User: A phenylalanine on a helix marks this site on a DUF2922 domain-containing protein from Bacillaceae. How does the antibody Fv meet it?

Target: MDQTLELRFRTDMGQTVTIRVPEPKPELTAEVIGEAMDVLMATPVFSGNAGLIQTKLDARIVSRAIETIELENE

Starting Fv: VH: EVQLVQSGAEVKKPGSSVKVSCKASGGTSIVYAISWVRQAPGQGLEWMGAILFVLGLANYAQKFQGRVTITADESTSTAYMELSSLRSEDTAVYYCARPDSEDLVPHYWGQGTLVTVSS VL: NFMLTQPHSVSESPGKTVTISCTRSSGSIGDYFVQWYQQRPGSAPTTVIYEDNKRPSGVPDRFSGSIDSSSNSASLTISGLKTEDEADYYCQSDDGEEGAGVFGGGTKLTVL

The predicted pose of the binder on its target:
């Protein structure tokens, strides 16, 4: 697992709320992600704080890469 | 327009698992949630969990955490609810529900799937 | 943890108005949306009110929802009662945690 989609929102108190989706599908478009964030704002069971979330901030892909350095001594 | 069709009734033994399917058809949006709700005979409605289809993002009622798994297969527009370690108290009609694409609140309900747990 | 308390049953005559209450035990009723579902015997539930007071397409305007912060309750009001309104009615709300998707115990409406 190398990627996480972070969906970021602002609350009515000015705080940032981040919902994380591991291993996002590669075909997700900005339009679909925006619509999904609208559903998350309207559906408390997913956001945990739906009454407080006011606006979408952004969505971003966070990637991690690992490069193994081989050691000669086993 | 939107139609939810659930898998047929099942009879299970205590300690086994059941997996109920809910196929959505007739809608045009790929961004929607599916909720799962059950109703024991003569009792009220009980929310189990939900999934946001396009992201595969699920959340569960604490009562069912660890026993329920909700998944989605977007290619077939089908959600699944699997309940493990079944007990007689799990005998119920299991419903799926989906919002209208415009309203984002459940307006469509499946026909229900009776799961009977008996020894 | 919170509960939604509804009367076990209510009854009223055709043409009259009935109100079904839904009282929240902890937290403010106004902080989270309330939905109302109708369930006729032997049938799946249907949504009659969402987001406190909105009606899905196809639900008649004689169904209305409201919030009363002073009593910490929601209400479903059905005016012009018809015999087909005889059903069980459930309120539902959440707080984004353990209470996600909490239903009230249900109210049996009898139209006499």
């Amino acid at each position: 697992m190398d990627q996480t989609l972070e969906l970021r929102f602002r609350t009515d108190m000015g705080q940032t709320v981040t919902i994380r989706v591991p291993e996002p599908k590669p075909e997700l478009t900005a339009e679909v992600i925006g619509e999904a964030m609208d559903v998350l704002m309207a559906t408390p069971v997913f956001s945990g704080n739906a009454g407080l979330i006011q606006t979408k901030l952004d969505a971003r892909i966070v990637s991690r890469a690992i490069e193994t350095i081989e050691l000669e001594n086993e | 327009e939107v139609q939810l069709v659930q898998s047929g009734a099942e009879v299970k033994k205590p300690g086994s698992s059941v997996k109920v399917s809910c196929k959505a058809s007739g809608g045009t949006s790929i961004v929607y949630a599916i909720s799962w709700v059950r109703q024991a005979p003569g009792q009220g409605l009980e929310w189990m969990g939900a999934i946001l289809f396009v992201l595969g993002l699920a959340n569960y009622a604490q009562k069912f955490q660890g026993r329920v798994t909700i998944t989605a297969d977007e290619s077939t527009s089908t959600a699944y609810m699997e309940l493990s370690s079944l007990r007689s108290e799990d005998t119920a009609v299991y419903y799926c529900a989906r919002p209208d694409s415009e309203d984002l609140v459940p307006h469509y309900w499946g026909q229900g799937t009776l799961v009977t747990v008996s020894s | 943890n919170f509960m939604l308390t509804q009367p076990h049953s209510v009854s009223e005559s055709p043409g009259k108005t009935v109100t079904i209450s839904c009282t929240r035990s902890s937290g403010s009723i106004g902080d989270y949306f309330v939905q109302w579902y109708q369930q006729r015997p032997g049938s799946a539930p249907t949504t009659v009110i969402y987001e406190d007071n909105k009606r899905p397409s196809g639900v008649p305007d004689r169904f209305s929802g409201s919030i009363d912060s002073s009593s910490n309750s929601a209400s479903l009001t059905i005016s012009g009662l018809k015999t087909e309104d005889e059903a069980d009615y459930y309120c539902q709300s959440d707080d984004g945690e353990e209470g996600a998707g909490v239903f009230g115990g249900g109210t049996k409406l009898t139209v006499l």

Advisor: Target Phe46 lies against Ala33, Ala50 and Leu52 of the heavy chain (HC). Its neighbour, target Val45, meets HC Trp47 and Ala100 of the light chain (LC), and its backbone hydrogen-bonds with HC Asn59. HC Glu74 forms a salt bridge with target Lys25. Numbering is sequential along each chain. Every structure and outcome here is a computational prediction, and none comes from an assay.

User: What does LC G101M do in CDR-L3?

Advisor: It is predicted to strengthen binding greatly, and this mutant becomes the parent sequence. Glycine and methionine both only graze target Val45, so the contacts do not explain the gain. Replacing a flexible glycine may steady the loop.

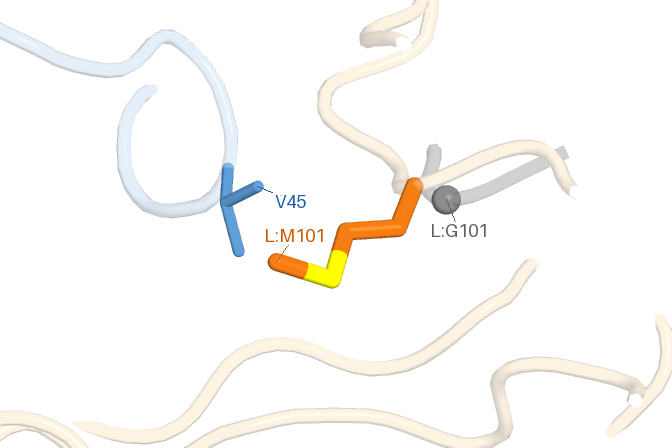
LC G101M beside target Val45, with the old side chain gray, the new one orange and the target blue. Here and below, any dashes link polar atoms that lie close in one sampled model; some don't hold up in repeat predictions, and the text doesn't count them.

User: What about HC V31K with LC E97Y?

Advisor: The pair underperforms badly in silico. In CDR-H1, HC Val31 rests on target Glu35 and Ala36; lysine trades that fit for a salt bridge to Glu35, while HC Leu52 and Leu55 lose some packing. LC position 97 skims target Gly48 and Asn49 either way. An exposed charge pair may not repay lost packing, though neither substitution is isolated.

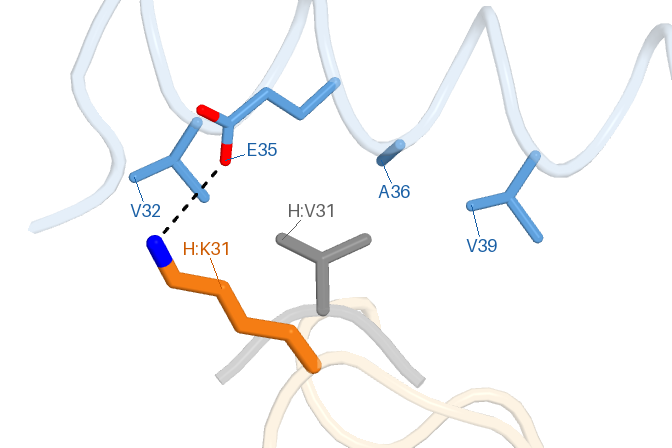
HC V31K with target Val32, Glu35, Ala36 and Val39.

User: And LC E97N with LC A100I?

Advisor: Binding is predicted to weaken. LC Asn97 keeps a faint contact with target Asn49 but not Gly48, and LC Ile100, despite its bulk, only brushes target Val45, as alanine does. These small CDR-L3 differences leave the cause unclear.

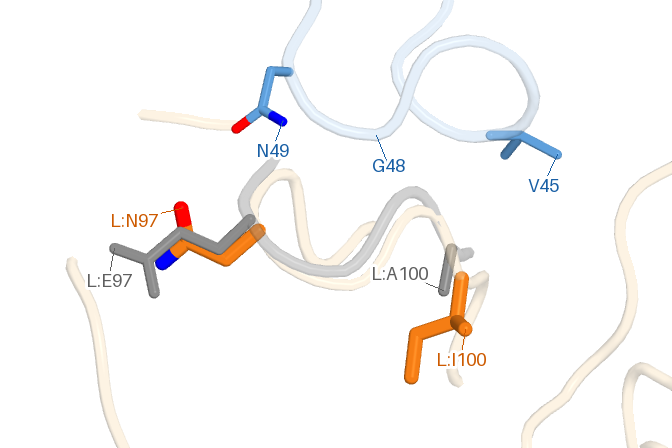
LC E97N and A100I near target Val45, Gly48 and Asn49.

User: How do HC V54M and HC L57F fare in CDR-H2?

Advisor: This mutant underperforms the parent sequence in silico. HC Phe57 keeps leucine's contacts with target Ile19 and Phe46 and adds Val21 and Leu40. However, HC Met54 loses valine's snug contact with target Val32, and HC Ile30 lets go of it too. The losses may outweigh the added hydrophobic surface.

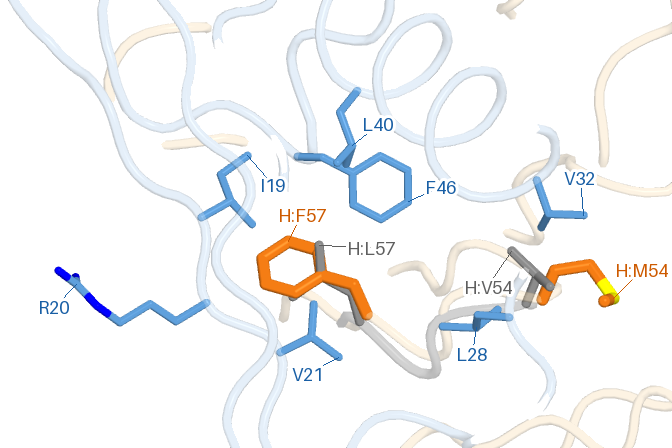
HC V54M and L57F among target Ile19, Val21, Val32, Leu40 and Phe46.

User: What happens with HC V31N and LC G99W?

Advisor: Together they are predicted to weaken binding sharply. HC Asn31 retains valine's packing and adds a hydrogen bond to the backbone of target Val32. LC Trp99 settles on target Val45 and Gly48, which glycine hardly reaches. Those gains cannot explain the drop; burying a polar amide or straining CDR-L3 might.

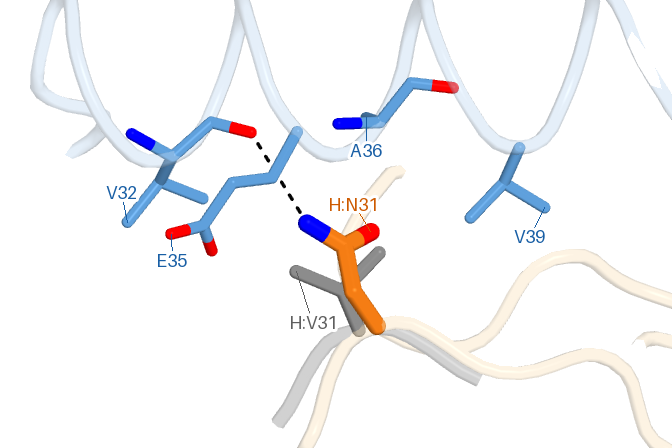
HC V31N with target Val32, Glu35, Ala36 and Val39.

User: And HC L55Y alone?

Advisor: It underperforms by a wide margin in silico. HC Leu55, in CDR-H2, nestles among target Val21, Leu28 and Ala36. The mutant has no reliable modelled pose, so its contacts are unknown, but tyrosine is plausibly too large or polar for this hydrophobic patch.

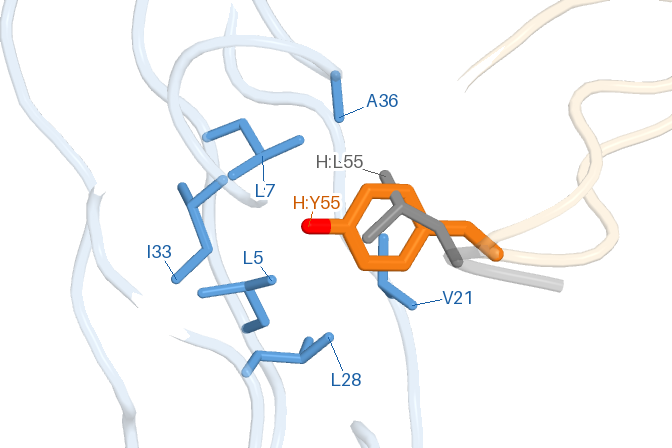
HC L55Y with target Leu5, Leu7, Val21, Leu28 and Ala36.

User: What about LC Y32F with LC D94I?

Advisor: Predicted binding is essentially unchanged, so the parent sequence stays. In CDR-L1, phenylalanine keeps tyrosine's contact with target Pro44 but loses Leu52. In CDR-L3, isoleucine leans on the same proline as aspartate does, suggesting that the charge is dispensable.

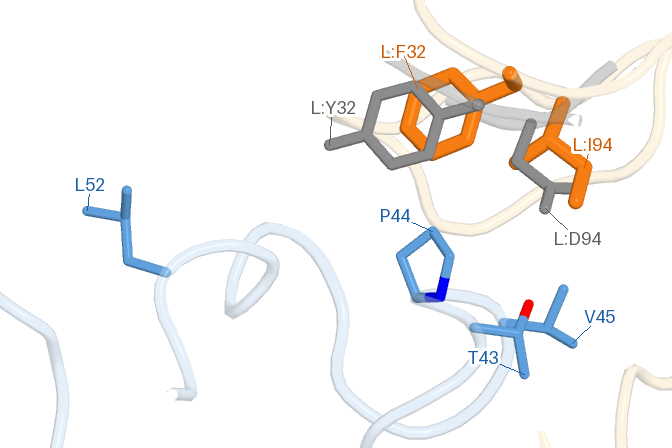
LC Y32F and D94I around target Thr43, Pro44, Val45 and Leu52.

User: How does LC D94S compare?

Advisor: This substitution is predicted to weaken binding. Both aspartate and serine touch target Pro44, so no lost contact accounts for it. Since isoleucine is tolerated in the previous pair, serine may simply be too small.

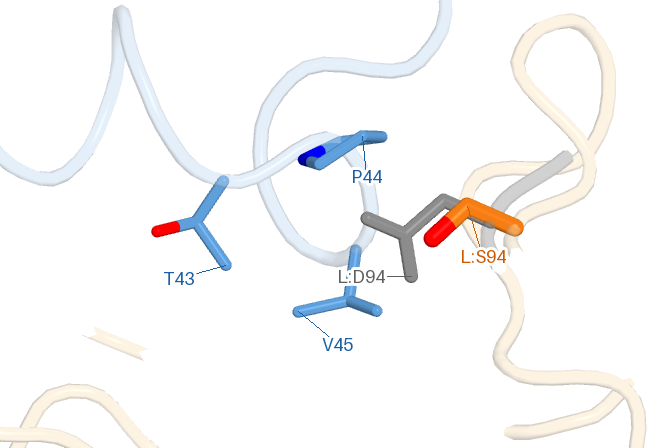
LC D94S beside target Thr43, Pro44 and Val45.

User: What does HC L52H do?

Advisor: In silico, it underperforms severely. From CDR-H2, HC Leu52 spans target Ala36, Val39, Leu40 and Phe46, the nonpolar heart of the site. The mutant cannot be placed with confidence; histidine's polar ring probably finds no suitable partners there.

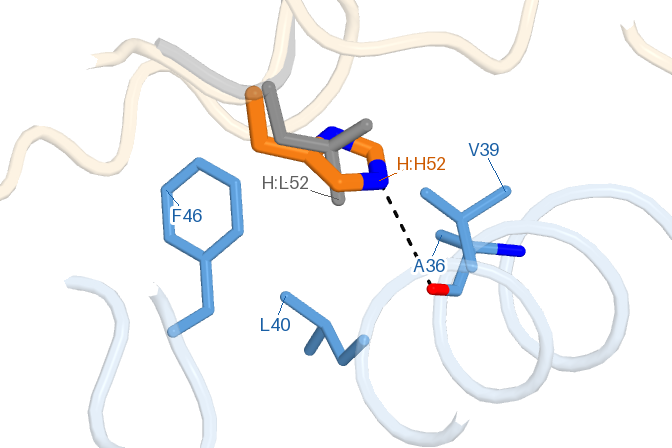
HC L52H with target Ala36, Val39, Leu40 and Phe46.

User: And HC L55R?

Advisor: Binding is predicted to weaken greatly. No dependable pose emerges to replace leucine's fit against target Val21, Leu28 and Ala36. Arginine, like tyrosine, is larger and more polar than leucine, so both results suggest a need for a compact hydrophobic side chain.

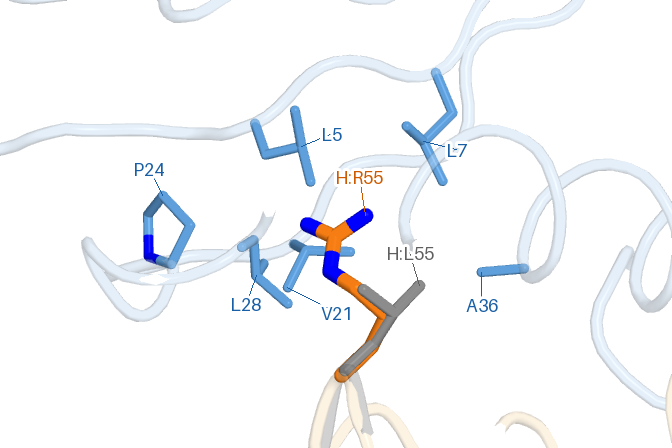
HC L55R, laid onto the parent sequence's pose, with target Val21, Pro24, Leu28 and Ala36.

User: What comes of LC G99D with LC M101I?

Advisor: The mutant underperforms in silico. LC Ile101 engages target Val45 more closely than methionine, but LC Asp99 makes no lasting contact. Elsewhere, LC Tyr32 and Asp94 leave target Pro44, the salt bridge to target Lys25 breaks, and HC Glu102 approaches the like-charged target Glu35. A shift across the interface may cost more than the local gain.

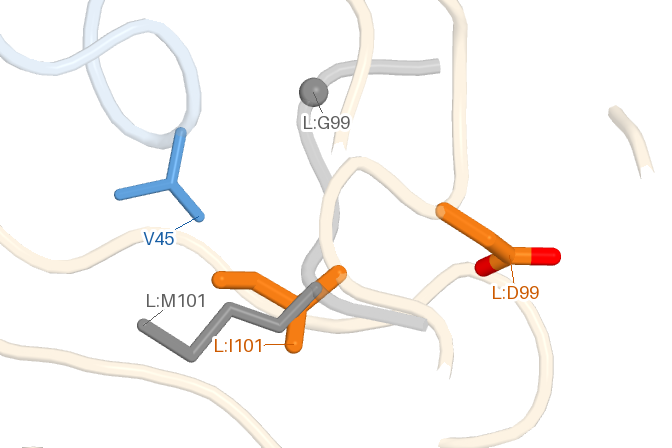
LC G99D and M101I near target Val45, with the old binder laid onto the new pose.

User: What if HC L57F is paired with LC D94L?

Advisor: It ties with the parent sequence in silico and is not kept. HC Phe57 adds target Leu40 to Ile19 and Phe46, LC Leu94 stays on target Pro44, and HC Glu74 touches target Lys25 without its salt bridge. This hints that HC V54M is the liability in the earlier pairing, without proving it.

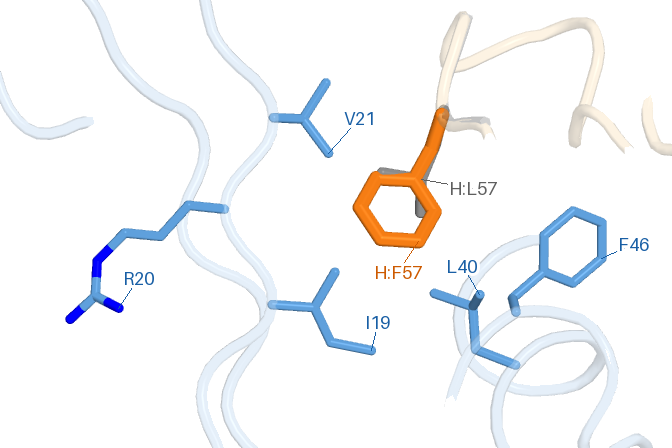
HC L57F with target Ile19, Val21, Leu40 and Phe46.

User: How about HC F53P with HC L104H?

Advisor: This mutant outperforms in silico and becomes the parent sequence, retaining LC G101M. In CDR-H2, HC Phe53 has no stable contact, whereas the proline's backbone hydrogen-bonds to target Lys25. In CDR-H3, HC His104 covers target Val39 and Ala42, where the parent's leucine meets only Val39. LC Glu97 gains a backbone hydrogen bond with target Asn49, although HC Leu52 loses target Val39. Proline may preshape its loop, but neither substitution can take the credit alone.

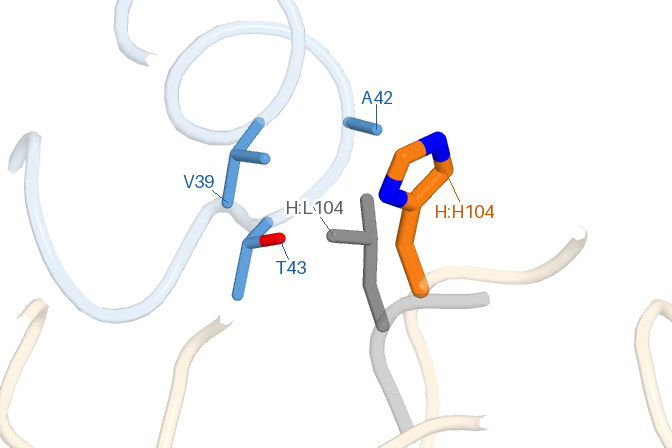
HC L104H beside target Val39, Ala42 and Thr43.

User: What do LC Y32Q and LC F33Y do?

Advisor: They leave predicted binding about level and are not carried forward. Glutamine only skims target Pro44, Gly51 and Leu52, replacing tyrosine's firmer packing, and neither ring at LC position 33 holds a contact. The hydrogen bond to target Asn49 also disappears, apparently at little cost.

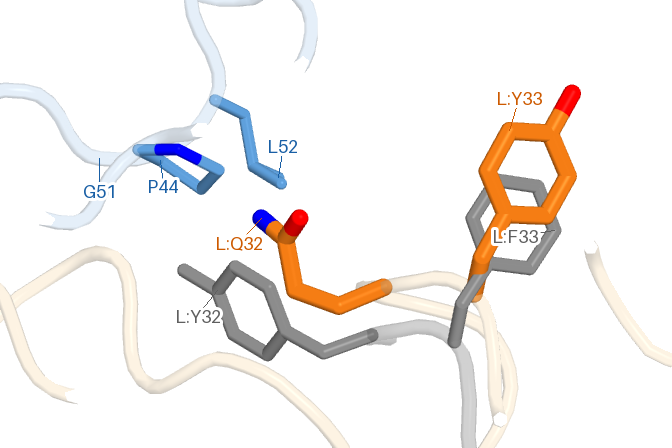
LC Y32Q and F33Y near target Pro44, Gly51 and Leu52.

User: And LC Y32Q with LC G96S?

Advisor: There is no appreciable change in silico, so the parent sequence stands. LC Gln32 again makes only glancing contacts. LC Ser96 goes beyond glycine's light touch, resting on target Pro44 and forming a backbone hydrogen bond with target Asn49. The effects may cancel, or both may be minor.

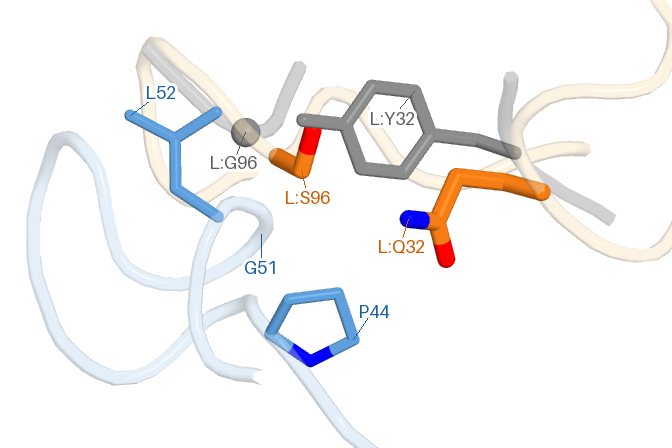
LC Y32Q and G96S with target Pro44, Gly51 and Leu52.

User: What about HC P99T with HC S101P in CDR-H3?

Advisor: Predicted binding holds about steady, and the pair is not adopted. Neither original residue has a persistent contact, whereas HC Thr99 brushes target Thr43 and HC Pro101 lies against target Glu35 and Val39. Other contacts reshuffle, with HC Leu52 exchanging target Ala36 for Val39 and HC Leu57 exchanging target Phe46 for Val21. Packing seems redistributed without net benefit.

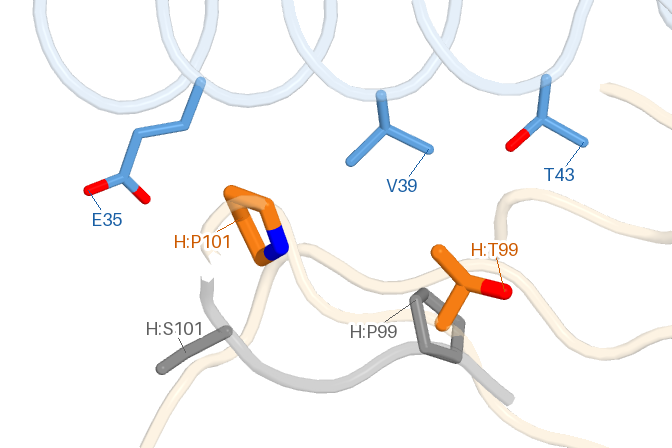
HC P99T and S101P near target Glu35, Val39 and Thr43, with the old binder laid onto the new pose.

User: Which design comes out best overall?

Advisor: The one carrying LC G101M, HC F53P and HC L104H, which far outperforms the starting Fv in silico and has a confidently modelled interface.

Its sequence: VH: EVQLVQSGAEVKKPGSSVKVSCKASGGTSIVYAISWVRQAPGQGLEWMGAILPVLGLANYAQKFQGRVTITADESTSTAYMELSSLRSEDTAVYYCARPDSEDHVPHYWGQGTLVTVSS VL: NFMLTQPHSVSESPGKTVTISCTRSSGSIGDYFVQWYQQRPGSAPTTVIYEDNKRPSGVPDRFSGSIDSSSNSASLTISGLKTEDEADYYCQSDDGEEGAMVFGGGTKLTVL

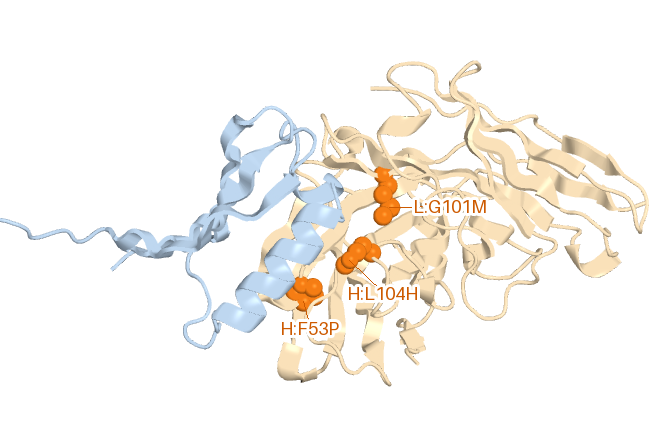
The whole final complex, with the target pale blue, the binder pale orange and the side chains that differ from the start as orange spheres.

User: What does this target want from a binder?

Advisor: The predictions favor compact hydrophobic side chains on its nonpolar face: HC Leu52 against target Ala36, Leu40 and Phe46, HC Leu55 against target Val21 and Ala36, and probably HC Val31 against target Glu35 and Ala36. HC Ala33, Ala50 and Leu57 complete the surroundings of target Phe46, while HC Trp47 and Asn59 hold target Val45 and HC Glu74 pairs with target Lys25.

They also favor methionine over glycine at LC position 101, and HC Pro53 together with HC His104. Near target Pro44 there is more latitude: in paired substitutions, LC position 32 accepts phenylalanine or glutamine, and LC position 94 accepts isoleucine or leucine.

The predictions argue against serine at LC position 94 and especially against larger, polar or charged replacements for the HC leucines at 52 and 55. They also give little reason to chase an extra contact at the expense of existing packing.